# Shaping a minibinder against an Hpt domain

The target is an Hpt domain-containing protein from Chitinibacteraceae.

Target sequence: MGVEQDALRPALLDAELASVERALTEVRMQIGMDLRAELLGAFLPLLQETMQRLPVALAAGEAEQAVRYAHKLKGAALQLGAGQLADGCRQIEAAARGGLLDTAAAALPRVLQLGHGLLSRLKSQ

Starting binder: EINYLIVYFIESIKEDDDGEFLVDVIKRVLKNEDLSEEERRRKLIAIYYLGLLLELRNLIKRFRR

Co-folded model of the target and the binder:
């Protein structure tokens, strides 16, 4: 019974991972070639770098740099079916473009939670 | 011939919000010394088709509006 409320956060990550796996399967089916290694090989370093540098840019008031980091991760996340991660990046990007860095920082924890979970689960494969 | 296609593709996607990641994927394939030339060519063509599919998806979304 108590596990149900704790499982909501793991269930959110599980759903996000499943969406990524579906997107990779769709790429293989539609393109006729397995591009998993190529796509993840570019995505995981980008994700790790963004999680390290985006918080620093926001804390330093570097709105333009925060926009660049959030924009690039958003695009990659959409490509890989990570829709919740992309939505968090979109919120940070839009807020940073408007100079609303406190609003951007408020959206950051969700991005970090999803990003760390995806990084851990996709690296183990 | 493959280098010409790669340059042309990169120029066509650089202004797309989604294309920046595919450029990174292309760069990784270009730098992967373990690939034969034929394997490299097939992967680059596959990434090009993926880019076209993404552009079509974006067009369909705009059409529905």
């Amino acid at each position: 019974m108590g596990v149900e409320q704790d499982a909501l956060r793991p269930a959110l990550l599980d759903a996000e991972l499943a969406s990524v796996e579906r997107a990779l399967t769709e790429v293989r089916m539609q393109i006729g070639m397995d591009l998993r290694a190529e796509l993840l090989g570019a995505f995981l370093p980008l994700l790790q770098e963004t999680m390290q540098r985006l918080p620093v840019a926001l804390a330093a008031g570097e709105a333009e740099q925060a926009v660049r980091y959030a924009h690039k991760l958003k695009g990659a996340a959409l490509q890989l079916g990570a829709g919740q991660l992309a939505d968090g990046c979109r919120q940070i990007e839009a807020a940073a473009r408007g100079g609303l860095l406190d609003t951007a920082a408020a959206a950051l924890p969700r991005v970090l939670q999803l990003g760390h979970g995806l990084l851990s689960r996709l690296k183990s494969q | 011939e493959i280098n010409y296609l790669i340059v042309y593709f990169i120029e066509s996607i650089k202004e797309d919000d989604d294309g920046e990641f595919l450029v990174d994927v292309i760069k990784r394939v270009l730098k992967n010394e373990d690939l034969s030339e034929e394997e490299r060519r097939r992967k680059l063509i596959a990434i090009y088709y993926l880019g076209l599919l993404l552009e079509l998806r974006n067009l369909i979304k705009r059409f529905r509006r």

Every structure and change in binding here is a computer prediction, not a measurement.

## The contact faces of helices 2 and 3

Design 1 makes Asp17→Glu, Asn32→Asp and Leu53→Ile in the binder. Asp17 rests against target His71, Asn32 lies in a loop off the interface, and Leu53 grazes target Gln30 and Ile31. What is your verdict: tighter, looser or the same?

Result: About the same, by prediction, so the starting binder remains the current lead. Glu17 only brushes His71, and Ile53 keeps the same light contacts.

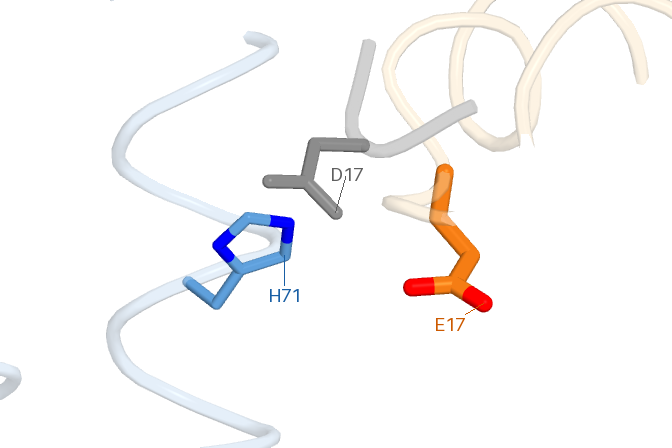
Asp17→Glu beside target His71, with the old binder overlaid on the new pose, the old side chain gray, the new one orange and the target blue. Here and below, any dashes link polar atoms that lie close in one sampled model; the description keeps to bonds found in a majority of the models.

Design 2 tries Asp24→Tyr and Leu53→Phe. Asp24, on helix 2, forms a salt bridge with target Lys72, while Leu53 skims the target from helix 3. In which direction does binding move?

Result: Downward, in the model. Tyr24 hydrogen-bonds to Lys72, Phe53 leans on target Gln30, and binder Arg57 gains a salt bridge to target Glu26. These contacts do not explain the loss, though one of the bulky rings may fit poorly.

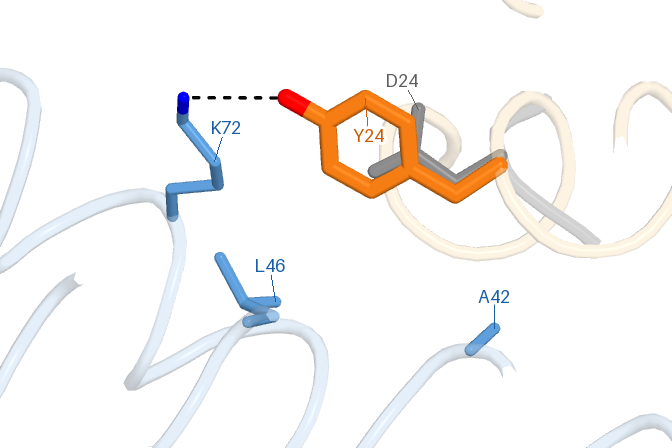
Asp24→Tyr with target Ala42, Leu46 and Lys72.

Design 3 combines Glu20→Leu, Leu50→Tyr and Leu54→Ser. Glu20 lies against target Lys72, Leu50 against target Val27 and Ile31, and Leu54 against target Gln79. Does it retain less affinity than the current lead?

Result: Yes, it is predicted to retain less. Leu20 loses touch with the target. Tyr50 meets target Val27, Leu39 and Gln79, hydrogen-bonding to the Gln79 backbone, and Ser54 also bonds to Gln79. Perhaps these polar bonds are poor compensation for the leucines' hydrophobic packing.

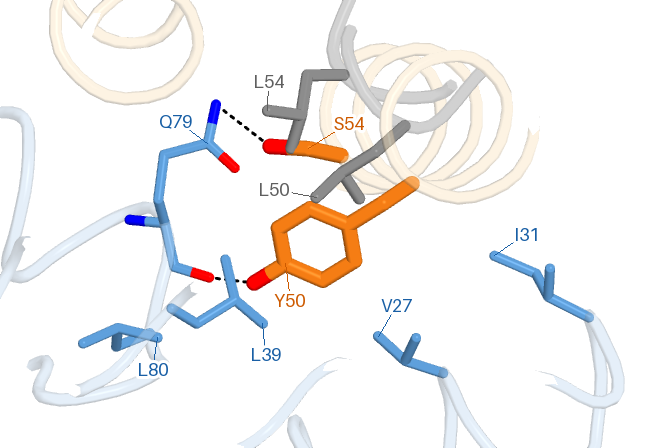
Leu50→Tyr and Leu54→Ser with target Val27, Ile31, Leu39, Gln79 and Leu80.

Design 4 pairs Asp18→Gln with Leu53→Ile. Asp18 just reaches target Gly75, and Leu53 grazes target Gln30 and Ile31. Does this variant hold on more tightly?

Result: Seemingly yes, in the model, and it becomes the current lead. Gln18 settles against target Leu78 and Gln79 and hydrogen-bonds to the latter, while binder Asp17 gives up its packing against target His71. A longer, neutral amide plausibly suits this partly hydrophobic patch. Ile53 adds no contact, so Gln18 is the likelier contributor, though it is not tested alone.

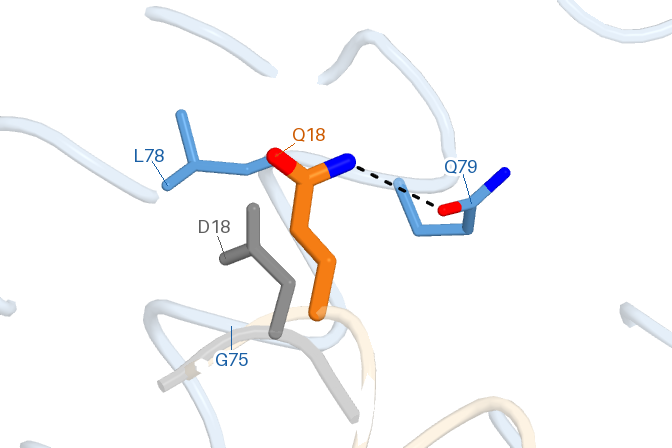
Asp18→Gln with target Gly75, Leu78 and Gln79.

Design 5 brings Glu20→Asp, Asp24→Glu, Tyr49→Leu and Gly51→Ala. Both original acids engage target Lys72, Tyr49 brushes target Ile31, and Gly51 has no lasting contact. Gain, loss or no real change?

Result: No real change is predicted. Asp20 grazes target His71, Leu49 still brushes Ile31, and Glu24 and Ala51 have no steady partner. The salt bridge from position 24 therefore looks dispensable, perhaps because water competes for those charges.

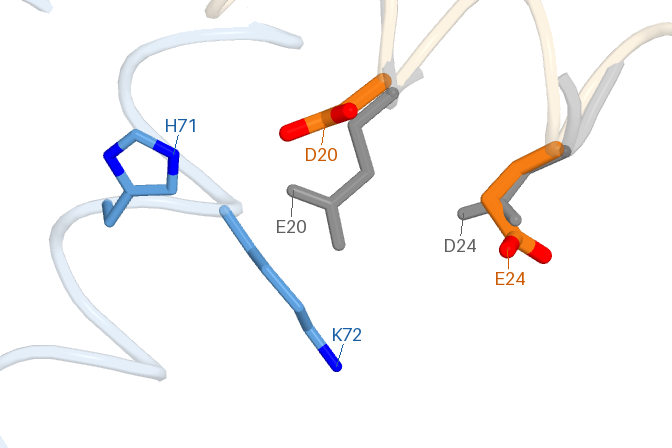
Glu20→Asp and Asp24→Glu with target His71 and Lys72.

## Helix 3 and the neighborhood of position 17

Design 6 makes Ala46→Lys and Ile47→Tyr. Ala46 nestles against Met33 and Leu35 in a target loop, and Ile47 lightly touches Leu35. Tighter, looser or the same?

Result: Far looser, by prediction. The model cannot place the binder reliably, so there are no new contacts to read. A long, charged side chain and a large ring may simply not fit against this hydrophobic loop.

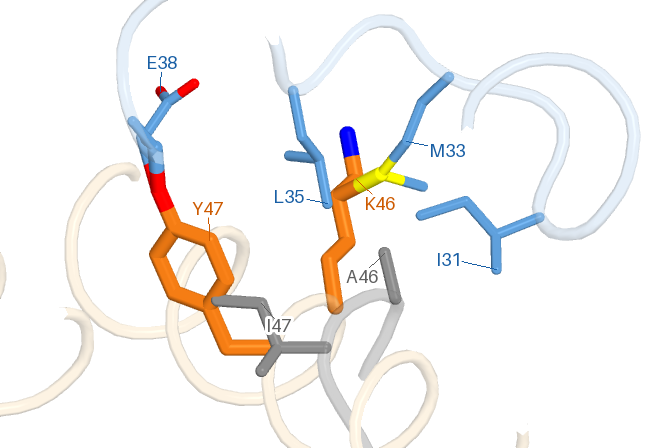
Ala46→Lys and Ile47→Tyr with target Ile31, Met33, Leu35 and Glu38.

Design 7 carries Asp17→Glu, Glu20→Gly and Leu50→Val. In the current lead, Asp17 forms a salt bridge with target Lys74, Glu20 rests on target Lys72, and Leu50 on target Val27. Which way do these mutations push binding?

Result: Sharply downward, in the model. Glu17 merely grazes target His71, Gly20 hardly reaches Lys72, and Val50 meets target Ile31 instead of Val27. Glycine may destabilize helix 2, and valine may lack leucine's reach, but we cannot separate their effects.

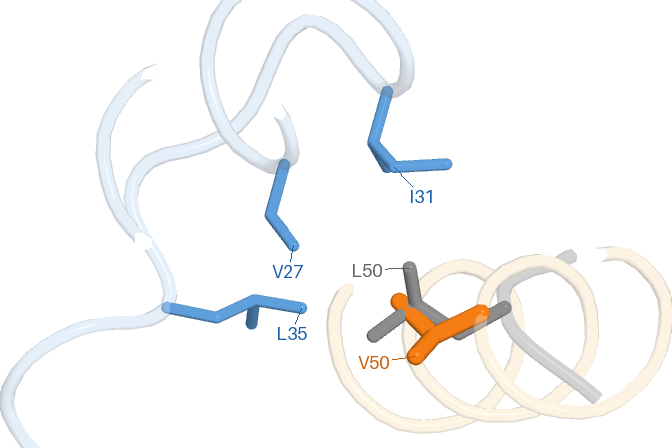
Leu50→Val with target Val27, Ile31 and Leu35.

Design 8 introduces Asp17→Phe, Val25→Ser and Lys43→Arg. Asp17 pairs with target Lys74, and Val25 sits against target Glu38 and Leu39. Lys43 touches target Met33 and forms a salt bridge with that same Glu38. Is less affinity retained?

Result: Yes, far less is expected, and no dependable pose emerges. Phenylalanine cannot form a salt bridge, serine gives up hydrophobic surface, and arginine reshapes a charge pair. Any of these could contribute.

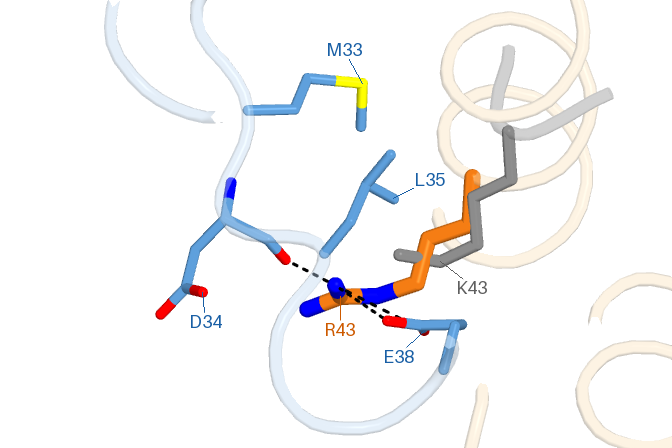
Lys43→Arg with target Met33, Asp34, Leu35 and Glu38.

Design 9 makes Asp17→Glu, Arg41→Met and Tyr49→Lys. Asp17 pairs with target Lys74, Arg41 has no steady partner, and Tyr49 skims target Ile31. Does the grip tighten?

Result: Seemingly yes, by prediction, and all three mutations pass into the current lead. Glu17 keeps the Lys74 bridge and lies along target His71, Gly75 and Leu78, despite the like charge of target Glu93 nearby. Lys49 rests against Ile31, while binder Glu20 and Lys43 lose their packing against target Lys72 and Met33, respectively. Glutamate's extra reach may help, but designs 1 and 7 contain it without gaining, so any benefit seems to depend on context.

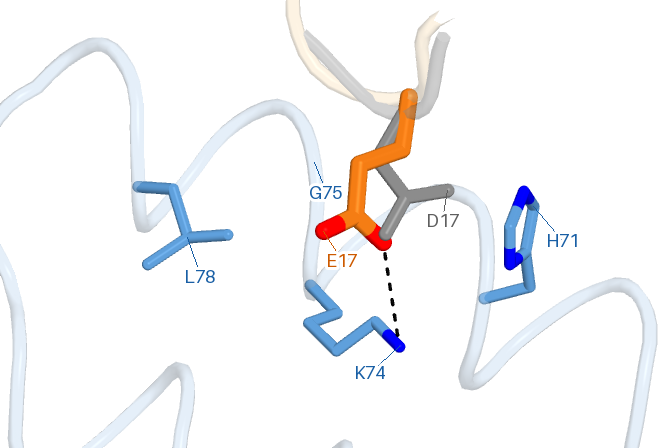
Asp17→Glu with target His71, Lys74, Gly75 and Leu78.

## The central contacts and the scaffold behind them

Say we build Leu5→Ile, Tyr8→Ala, Leu52→Lys and Arg65→Gln into design 10. The first two sit on helix 1, the third on helix 3 and the fourth at the chain's end, all without steady target contact. Gain, loss or no real change?

Result: A predicted gain, making this the current lead. The new residues also stay off the target, so contacts offer no explanation. An effect on the binder's own fold is possible.

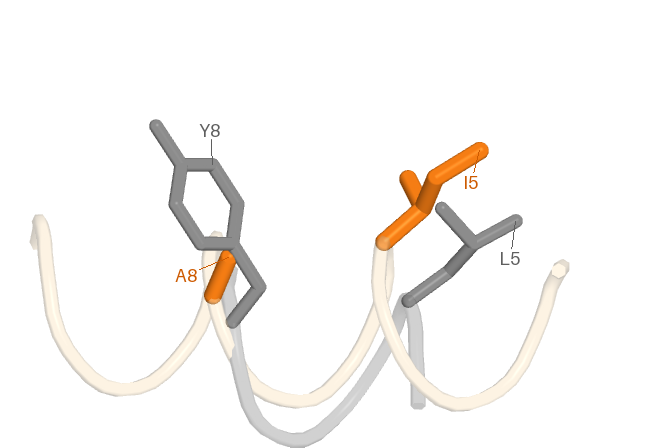
Leu5→Ile and Tyr8→Ala, with no target residue near enough to draw.

Design 11 combines Phe21→Val, Arg28→Tyr, Lys43→Asn and Ile53→Ser. Phe21 sits among target Leu39, Ala42, Phe43, Ala76, Gln79 and Leu80. Arg28 hydrogen-bonds to the backbone of target Gly41, Lys43 pairs with target Glu38, and Ile53 meets target Gln30. Your verdict?

Result: Far looser in the model, with no trustworthy pose. Valine probably underfills the hydrophobic pocket that holds the ring, but the other mutations also replace contacting residues and may share the blame.

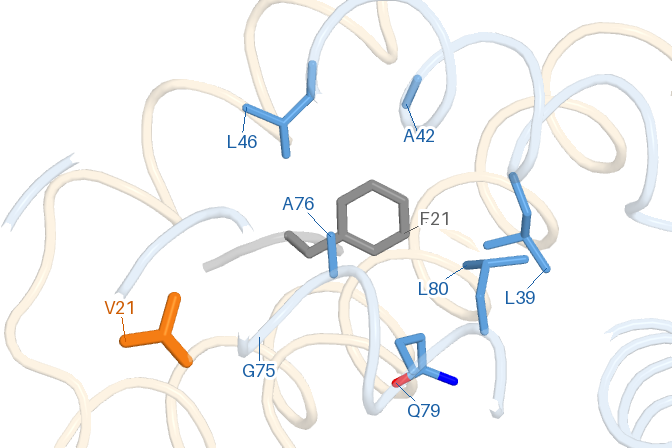
Phe21→Val, overlaid on the earlier design's pose, with target residues including Leu39, Ala42, Ala76, Gln79 and Leu80.

Design 12 tries Glu20→Asp, Asp34→Ser and Leu54→Val. Glu20 now only brushes target His71 and Lys72, and neither loop residue Asp34 nor Leu54 holds a steady contact. Where does binding go?

Result: Downward, by prediction, although Asp20 gains a salt bridge to Lys72 and Val54 grazes target Gln79. Valine, like the serine in design 3, favors a helix less than leucine does, which might matter at position 54.

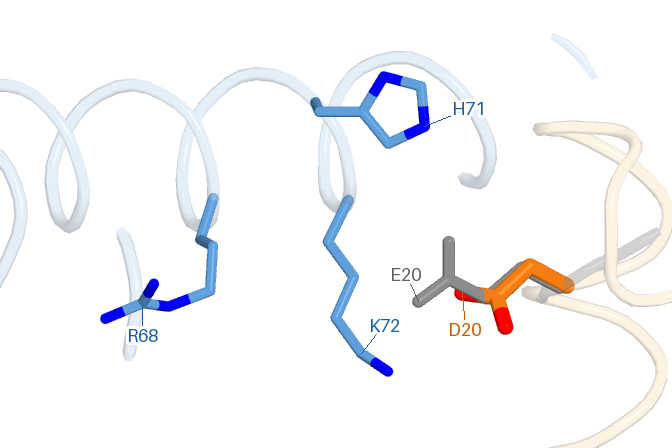
Glu20→Asp with target Arg68, His71 and Lys72.

Design 13 makes Ile6→Val and Ser12→Leu on helix 1, and Glu38→Arg on the binder's helix 3. None of the original residues steadily touches the target. Does it retain less affinity than the current lead?

Result: Yes, its computed affinity is lower. The replacements make no lasting contact either, leaving the loss unexplained at the interface.

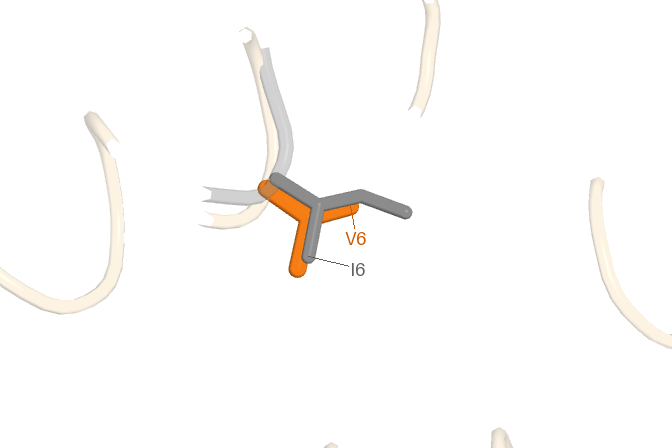
Ile6→Val, with no target residue within drawing distance.

## Helix 1 and the acidic edge of helix 2

Design 14 brings Asn3→Arg, Val7→Glu, Ile13→Leu and Glu20→Asp. Only Glu20 reaches the target, skimming His71 and Lys72. Does this variant hold on more tightly?

Result: Seemingly not; its modelled grip stays similar. The helix 1 positions remain off the interface, and Asp20 again bridges to target Lys72 with no net benefit.

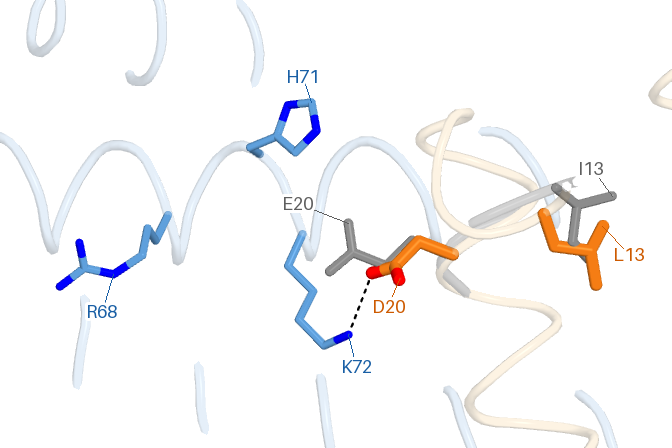
Glu20→Asp and Ile13→Leu with target Arg68, His71 and Lys72.

Suppose we put Asp24→Glu and Phe63→Ala into design 15. Asp24 pairs with target Lys72, while Phe63, late in helix 3, has no regular target contact. Gain, loss or neither?

Result: No real change in predicted binding. Glu24 drops the bridge and just brushes target Ala42, and Ala63 stays clear. As in design 5, this charge pair appears to matter little.

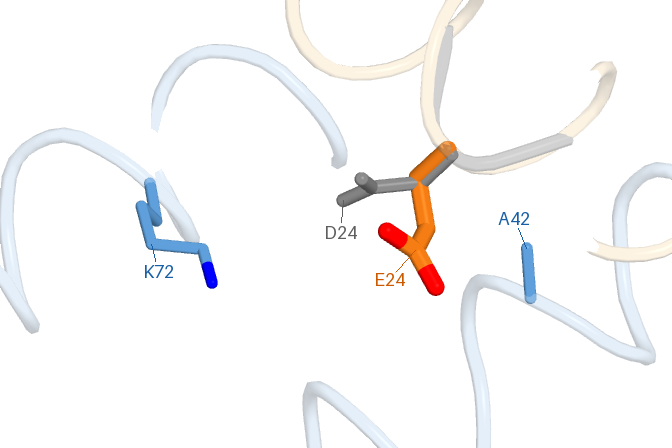
Asp24→Glu with target Ala42 and Lys72.

Design 16 pairs Phe9→Ile with Glu20→Asp. Phe9 lies on helix 1, off the interface, and Glu20 grazes target His71 and Lys72. Tighter, looser or the same?

Result: Looser, the model predicts. Neither new residue holds a target contact, but others shift. Binder Glu17 trades target Leu78 for His71, Gln18 shifts its packing from target Gln79 to Gly75, and Val29 picks up target Glu38. Since designs 5 and 14 tolerate Asp20, losing Phe9 may be what unsettles helix 2.

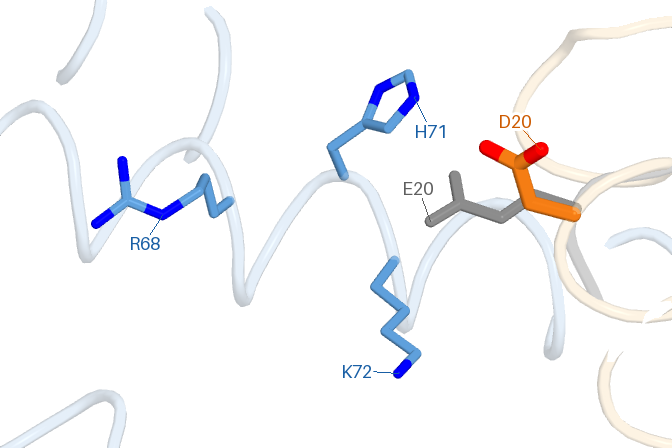
Glu20→Asp beside target Arg68, His71 and Lys72.

## The whole interface

The best overall is design 10, predicted to bind far better than the start. It adds Leu5→Ile, Tyr8→Ala, Leu52→Lys and Arg65→Gln to the mutations kept from designs 4 and 9.

Final binder: EINYIIVAFIESIKEDEQGEFLVDVIKRVLKNEDLSEEERMRKLIAIYKLGKILELRNLIKRFRQ

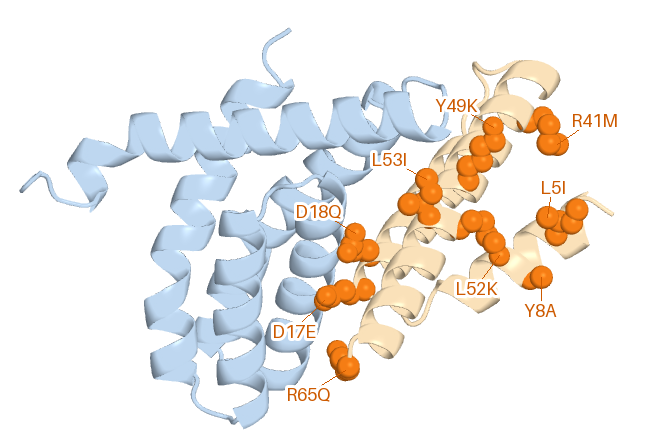
The final complex, with the target pale blue, the binder pale orange and side chains that differ from the start as orange spheres.

So what does this target want? Because the mutations come in groups, preferences at single positions are inferences. On binder helix 2, the predictions favor a large hydrophobic residue, Phe21, in the pocket around target Leu39, Phe43 and Leu80, with nonpolar Val25 alongside. Around these, they favor an acid at 17 for target Lys74, a neutral amide at 18 for target Gln79, and Arg28 reaching the backbone of target Gly41.

On helix 3, they favor Lys43 opposite target Glu38, small Ala46 and aliphatic Ile47 against the target's Met33–Leu35 loop, and leucine at 50 for target Val27. Lys49 and Ile53 add packing against target Ile31 and Gln30.

The predictions discourage crowding that loop, shrinking the central hydrophobic residues and placing glycine in helix 2. They show little reward for salt bridges to target Lys72. Positions off the interface also need care, since changing them can move predicted binding in either direction.